# Designing a minibinder for a Cupriavidus tetratricopeptide repeat protein

Target, a tetratricopeptide repeat protein from Cupriavidus (possibly one domain): MVLALAYGGAAAQNVNESAGSIFTAANTAVKQGDYNTAYRQYLRLAINGHPEAQFNLALMYQRGVGVNLDPAEAGYWYEKAAAKGIVDAMLNFGTLYDVGGGLGPNLDTAAQWYTKAANAGSAQAMCNLGLLYTRNNNLQQAKYWYDQAAQAGYAPPASFLQALQQLQNQSPSN

Starting binder: DLEDLKEAVDNFDVDDEDSIEELDEILEKLFKLLDENPDDNDDPKAKTIRKLLKKAAKLKEKKKKKKEKKKK

Co-folded model of the target and the binder:
């Protein structure tokens, strides 16, 4: 273990922090509940193109943590992070267009972003597609996406299984 | 100084001589102003600072792309 001690006097010059150091400070601030500090540090990194900071900043706006809830601002930052391959940003951007997400509902847009996330390996996006299609009475598409989620180890929700069972309980003579 | 920074961002010419350092200086000043104000998402001054930060970053990215094209 190496102890890194600061110099005994105050540094007269500001030392520019690296992106990694700023990101670590923001994560530490989140753990400490200092969401104002976390917000400012993620914003600095996000403005400079840091994709994980863009994602975390978007999440803060989506949840109203450290800032007032603002789905439009969350969407702006999720889109930036998603363009850089952050799969959870694709997923969460889709949730903003889903029911209750604050930019929608626009279920076509939600499904498009969920599909991008699912194709990138997000089992949660597969589940969200299953739910979306269940709510829209497209049980064929819902089954497809829940089957994909099941291959990733996620069981379909009881509400979908009940819907399938009700269809199976309908006889051809009914 | 917010008004001066707003004018600098609004009048910035990406076609002028390469001056990424100028945009970095504007960004740093805007971050200092944000740090000096309460973190209140609804504060009009804070909203203005965040808007200018995004615009300046967009200008920096645009200027970087033009510089890369000139190298080709």
């Amino acid at each position: 273990m190496v102890l890194a001690l600061a110099y005994g006097g105050a540094a007269a010059q500001n030392v520019n922090e690296s992106a990694g150091s700023i990101f670590t400070a923001a994560n530490t601030a989140v753990k400490q509940g200092d969401y104002n500090t976390a917000y400012r540090q993620y914003l600095r990194l996000a403005i400079n193109g840091h994709p994980e900071a863009q994602f975390n900043l978007a999440l803060m706006y989506q949840r109203g943590v450290g800032v007032n809830l603002d789905p439009a601002e969350a969407g702006y930052w999720y889109e930036k992070a998603a363009a850089k391959g952050i799969v959870d940003a694709m997923l969460n951007f889709g949730t903003l267009y889903d029911v209750g997400g604050g930019l929608g509902p626009n279920l076509d847009t939600a499904a498009q972003w969920y599909t991008k996330a699912a194709n990138a390996g997000s089992a949660q996006a597969m589940c969200n597609l299953g739910l979306l299609y269940t709510r829209n009475n497209n049980l064929q598409q819902a089954k497809y996406w829940y089957d994909q989620a099941a291959q990733a180890g996620y069981a379909p929700p009881a509400s979908f299984l009940q819907a399938l069972q009700q269809l199976q309980n309908q006889s051809p003579s009914n | 100084d917010l008004e001066d920074l707003k004018e600098a961002v609004d009048n910035f010419d990406v076609d002028d001589e390469d001056s990424i350092e100028e945009l970095d200086e504007i960004l740093e000043k805007l971050f200092k102003l944000l740090d000096e104000n309460p973190d209140d998402n609804d504060d009009p001054k804070a909203k203005t600072i965040r808007k200018l930060l995004k615009k300046a970053a967009k200008l920096k990215e645009k200027k970087k792309k033009k510089k890369e094209k000139k190298k080709k």

Every structure here is predicted, and every binding verdict comes from scoring those models rather than from measurement.

## F31I/L53K/K54M

What happens when binder Phe31 in helix 2 becomes isoleucine, while Leu53 and Lys54 in helix 3 become lysine and methionine?

Prediction: The combination is expected to hurt. Neither it nor the starting design docks reliably, so contacts cannot explain why. The start remains the current lead.

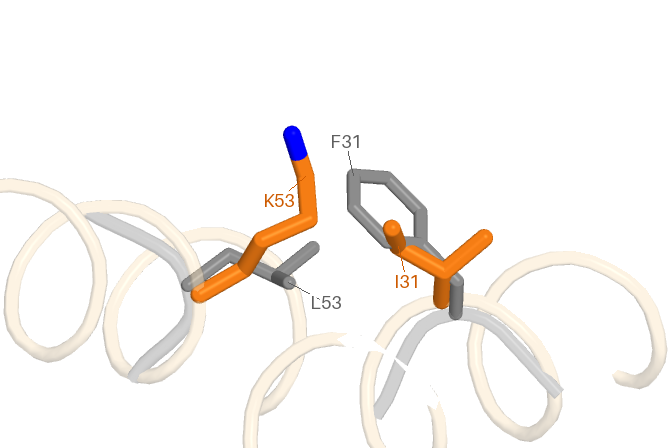
F31I/L53K, with old side chains gray and new ones orange; no target residue (blue in the close-ups) lies near enough to draw. Throughout, dashed lines are the polar contacts of just the one model drawn; the text goes by what most predictions agree on, which may be fewer bonds.

## L34W/P38D

What about tryptophan at binder position 34 in helix 2, with aspartate in the following loop?

Prediction: The score is essentially unchanged. Trp34 rests against target Tyr39 and Arg40, and Asp38 forms a salt bridge with that arginine. These plausible contacts bring no advantage, and neither edit is kept.

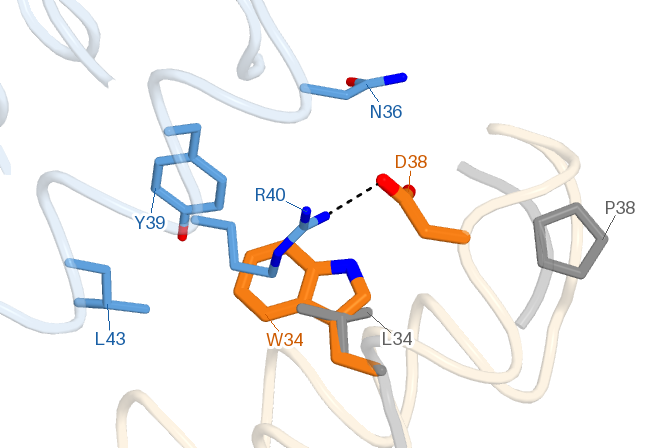
L34W/P38D beside target Asn36, Tyr39, Arg40 and Leu43.

## K54W

How does a large aromatic ring fare in place of binder Lys54?

Prediction: It is inferior by the score. Placement stays uncertain, leaving the cause unknown, and lysine stays.

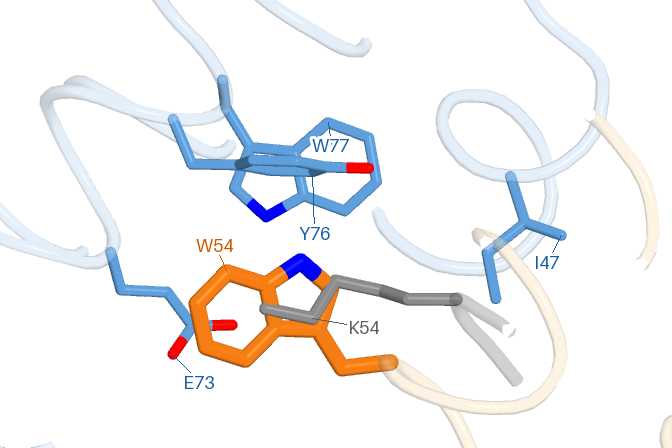
K54W with target Ile47, Glu73, Tyr76 and Trp77.

## I20V

Does trimming one carbon from binder Ile20 in helix 2 matter?

Prediction: No real change is expected. The binder still lacks a defined position, and the edit is dropped.

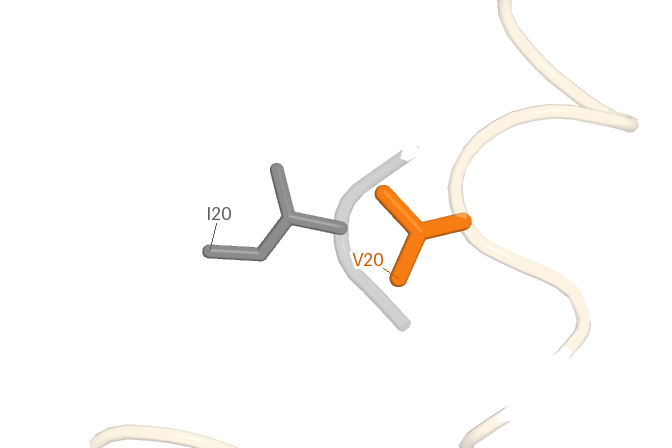
I20V, with no target residue within drawing range.

## F31L/P38Q/K54W

Suppose binder Trp54 is joined by leucine at 31 and glutamine in the loop?

Prediction: This variant is predicted to impair binding, again without a trustworthy pose. K54W hurts alone, so the other edits need not be at fault. None is retained.

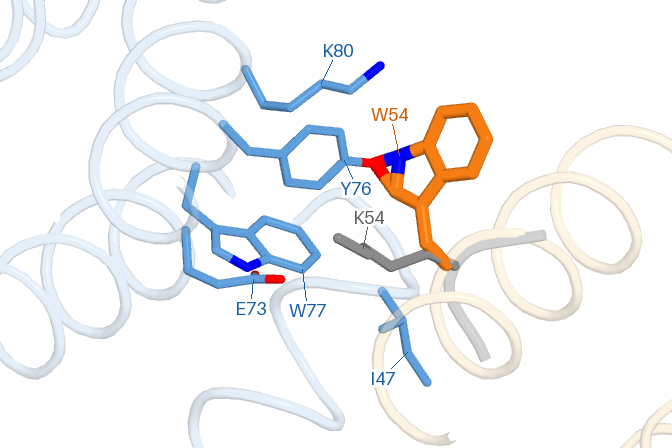
K54W near target Ile47, Glu73, Tyr76, Trp77 and Lys80.

## E28D

What if binder Glu28 in helix 2 keeps its charge but shortens?

Prediction: The effect is about neutral. Docking remains unresolved with either acid, and glutamate stays.

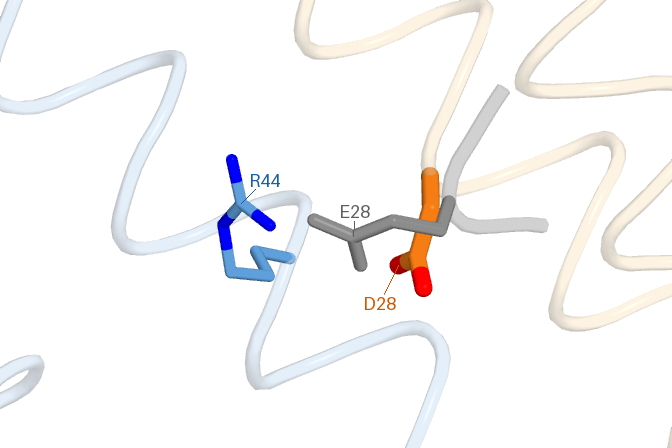
E28D and target Arg44.

## L53F/A57G

What follows from enlarging binder Leu53 and removing the methyl of Ala57, both in helix 3?

Prediction: By the score, the pair is inferior. There are no dependable contacts to interpret, and the start is still the current lead.

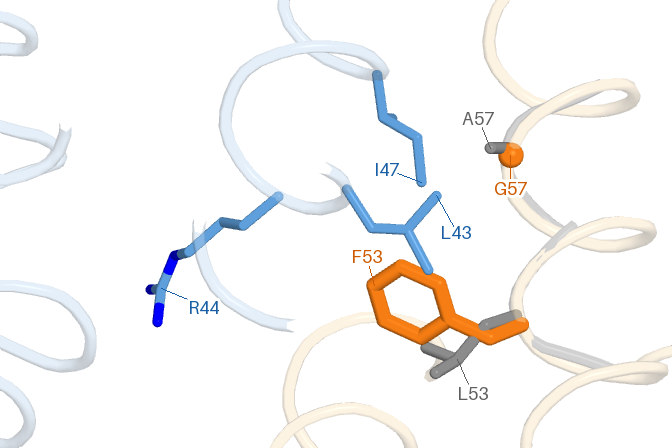
L53F/A57G alongside target Leu43, Arg44 and Ile47.

## R50L

What does exchanging binder Arg50 in helix 3 for leucine do?

Prediction: This edit is expected to help greatly. The binder gains a well-defined pose, with Leu50 against target Tyr39. A nonpolar side chain probably suits that ring better than arginine, whose charge is costly to bury and may be repelled by nearby target Arg40. This variant becomes the current lead.

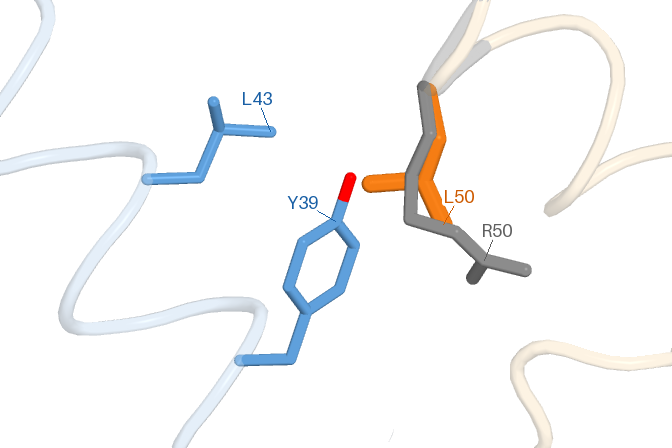
R50L with target Tyr39 and Leu43.

## A57G/K58R

Further along binder helix 3, how do glycine at 57 and arginine at 58 perform?

Prediction: Together they are predicted to improve binding. Gly57 gives up most of alanine's packing against target Ile47. Arg58, like lysine before it, pairs with target Glu73 and lies against Tyr76, while binder Asp39 gains a backbone hydrogen bond to target Asn36. Arginine's flat, charged tip may suit an acid beside a ring, but neither edit is tested alone. Both join the current lead.

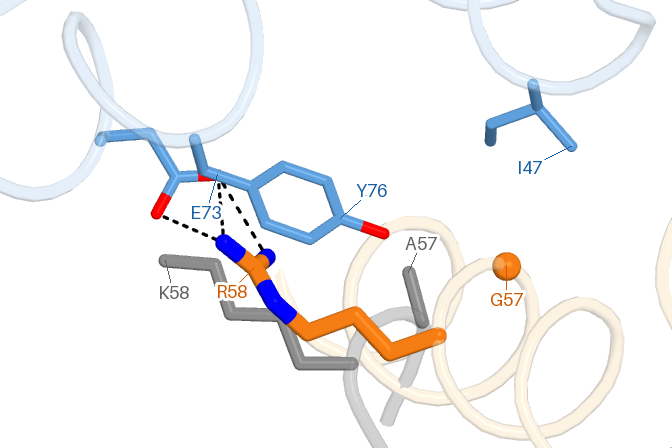
A57G/K58R with target Ile47, Glu73 and Tyr76.

## N37Q/N41P

How does the binder's loop respond to glutamine at 37 and proline at 41?

Prediction: Binding is expected to suffer. Position 37 only grazes target Arg40 either way. Asn41 hydrogen-bonds to target Asn36 and Arg40, whereas proline, with no donor group, merely leans on Asn36. Binder Asp39 trades its backbone bond to Asn36 for another hydrogen bond there, Leu34 loses its backbone bond to Arg40, and Leu53 leaves target Leu43. The disrupted network is a likely cause, and both asparagines stay.

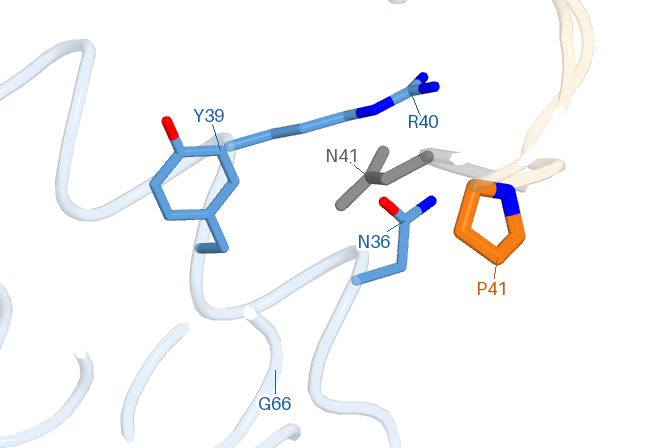
N41P amid target Asn36, Tyr39, Arg40 and Gly66.

## E28V/R58M

What if two charged binder residues, Glu28 and Arg58, turn nonpolar?

Prediction: The variant is far inferior by the score, and the pose becomes unreliable. Glu28 only brushes target Val15 in the current lead, whereas Arg58 engages Glu73 and Tyr76. Methionine cannot form that salt bridge, a plausible explanation, though valine may share the blame. Both edits are discarded.

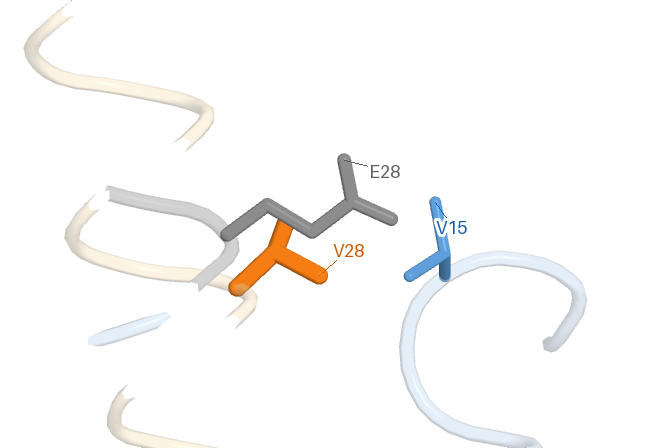
E28V and target Val15.

## D40E

Does lengthening binder Asp40 in the loop make a difference?

Prediction: It is expected to hurt. Both acids make only glancing contact with target Asn36 and Arg40, so the contacts leave this unexplained. Aspartate stays.

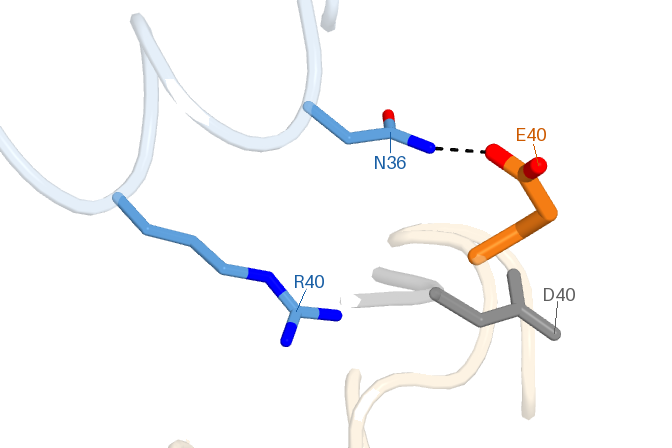
D40E beside target Asn36 and Arg40.

## P38D/K45E

What comes of adding acids at binder positions 38 in the loop and 45 in helix 3?

Prediction: Modelled binding hardly changes. Position 38 loses its backbone hydrogen bond to target Arg40, but binder Asp39 switches its own from target Asn36 to Arg40, perhaps compensating. Position 45 has no consistent partner either way. The current lead stands.

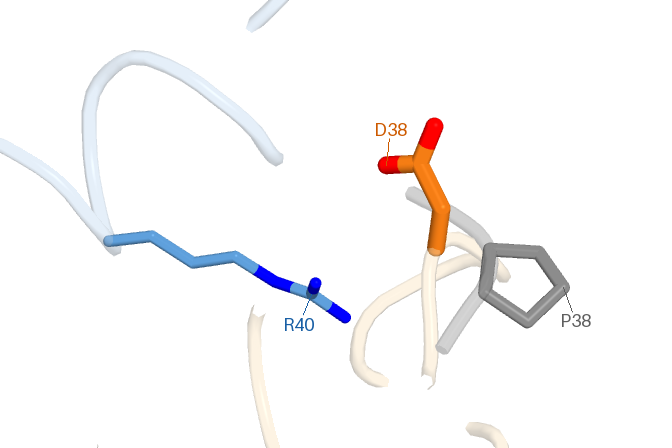
P38D with target Arg40.

## L34I/D39E/L50Y

How does the binder fare with branched isoleucine at 34, a longer acid at 39 and tyrosine at 50?

Prediction: The trio is predicted to impair binding. The pose shifts: Tyr50 meets target Leu43 instead of Tyr39, and binder Phe31 also reaches Leu43. Ile34 loses leucine's backbone bond and most of its packing with target Arg40. Glu39 gives up aspartate's salt bridge to Arg40 and hydrogen bonds to target Asn36 and Thr37, and binder Asn41 also releases Arg40. The loosened hold on Arg40 may explain the decline, but no edit is isolated. None is kept.

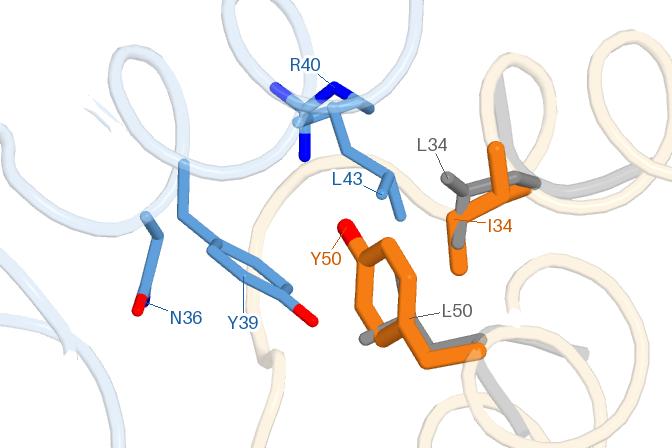
L50Y and L34I with target Asn36, Tyr39, Arg40 and Leu43.

## D39A/L50I/K69A

What about alanines at binder positions 39 and 69, with isoleucine at 50?

Prediction: This set is superior by the score. Ala39 gives up aspartate's salt bridge and hydrogen bonds but bonds to target Arg40 through the backbone. It also removes a negative charge near target Asp34, possibly easing repulsion. Ile50 still contacts target Tyr39, and position 69 in helix 3 has no lasting contact. Binder Phe31 gains packing on target Leu43, and Asn41 adds a backbone bond to target Asn36. Credit cannot be divided, and all three edits are kept.

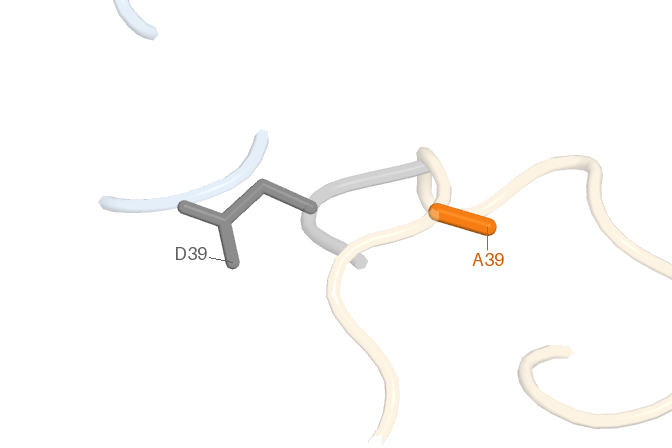
D39A, with no target residue close enough to show.

## What the target wants

The best design carries D39A/R50I/A57G/K58R/K69A. It has a confidently modelled interface and is predicted to bind far better than the start.

Final binder: DLEDLKEAVDNFDVDDEDSIEELDEILEKLFKLLDENPADNDDPKAKTIIKLLKKAGRLKEKKKKKKEAKKK

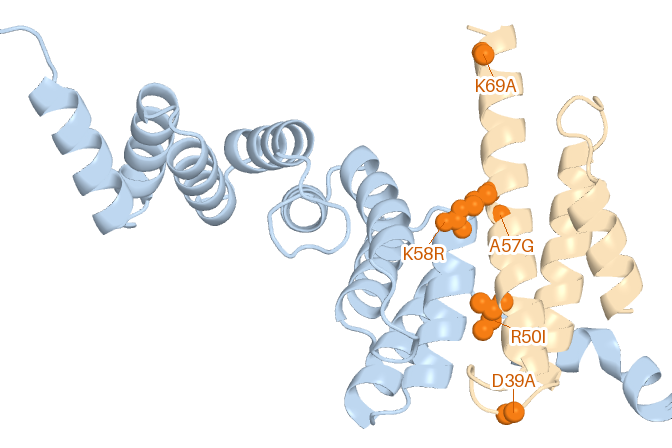
The final complex, target pale blue and binder pale orange, with side chains changed from the start as orange spheres.

The predictions favor leucine or isoleucine at binder position 50, against target Tyr39; R50L is the only edit shown to help by itself. Nonpolar binder Leu27, Phe31 and Leu53 cover the target patch of Leu43 and Ile47.

Around that patch, the favored model pairs opposite charges: binder Glu28 and Asp35 with target Arg44, binder Arg58 with target Glu73 beside Tyr76, and binder Glu61 with target Lys80. Target Asn36 and Arg40 take hydrogen bonds from binder Asn41, and Arg40 also bonds to the binder backbone at 34, 37 and 39. Position 39 needs no charge.

The predictions disfavor arginine at binder position 50, tryptophan at 54 and glutamate at 40. Proline at 41, tyrosine at 50 and methionine at 58 also look risky, although each appears only alongside other edits.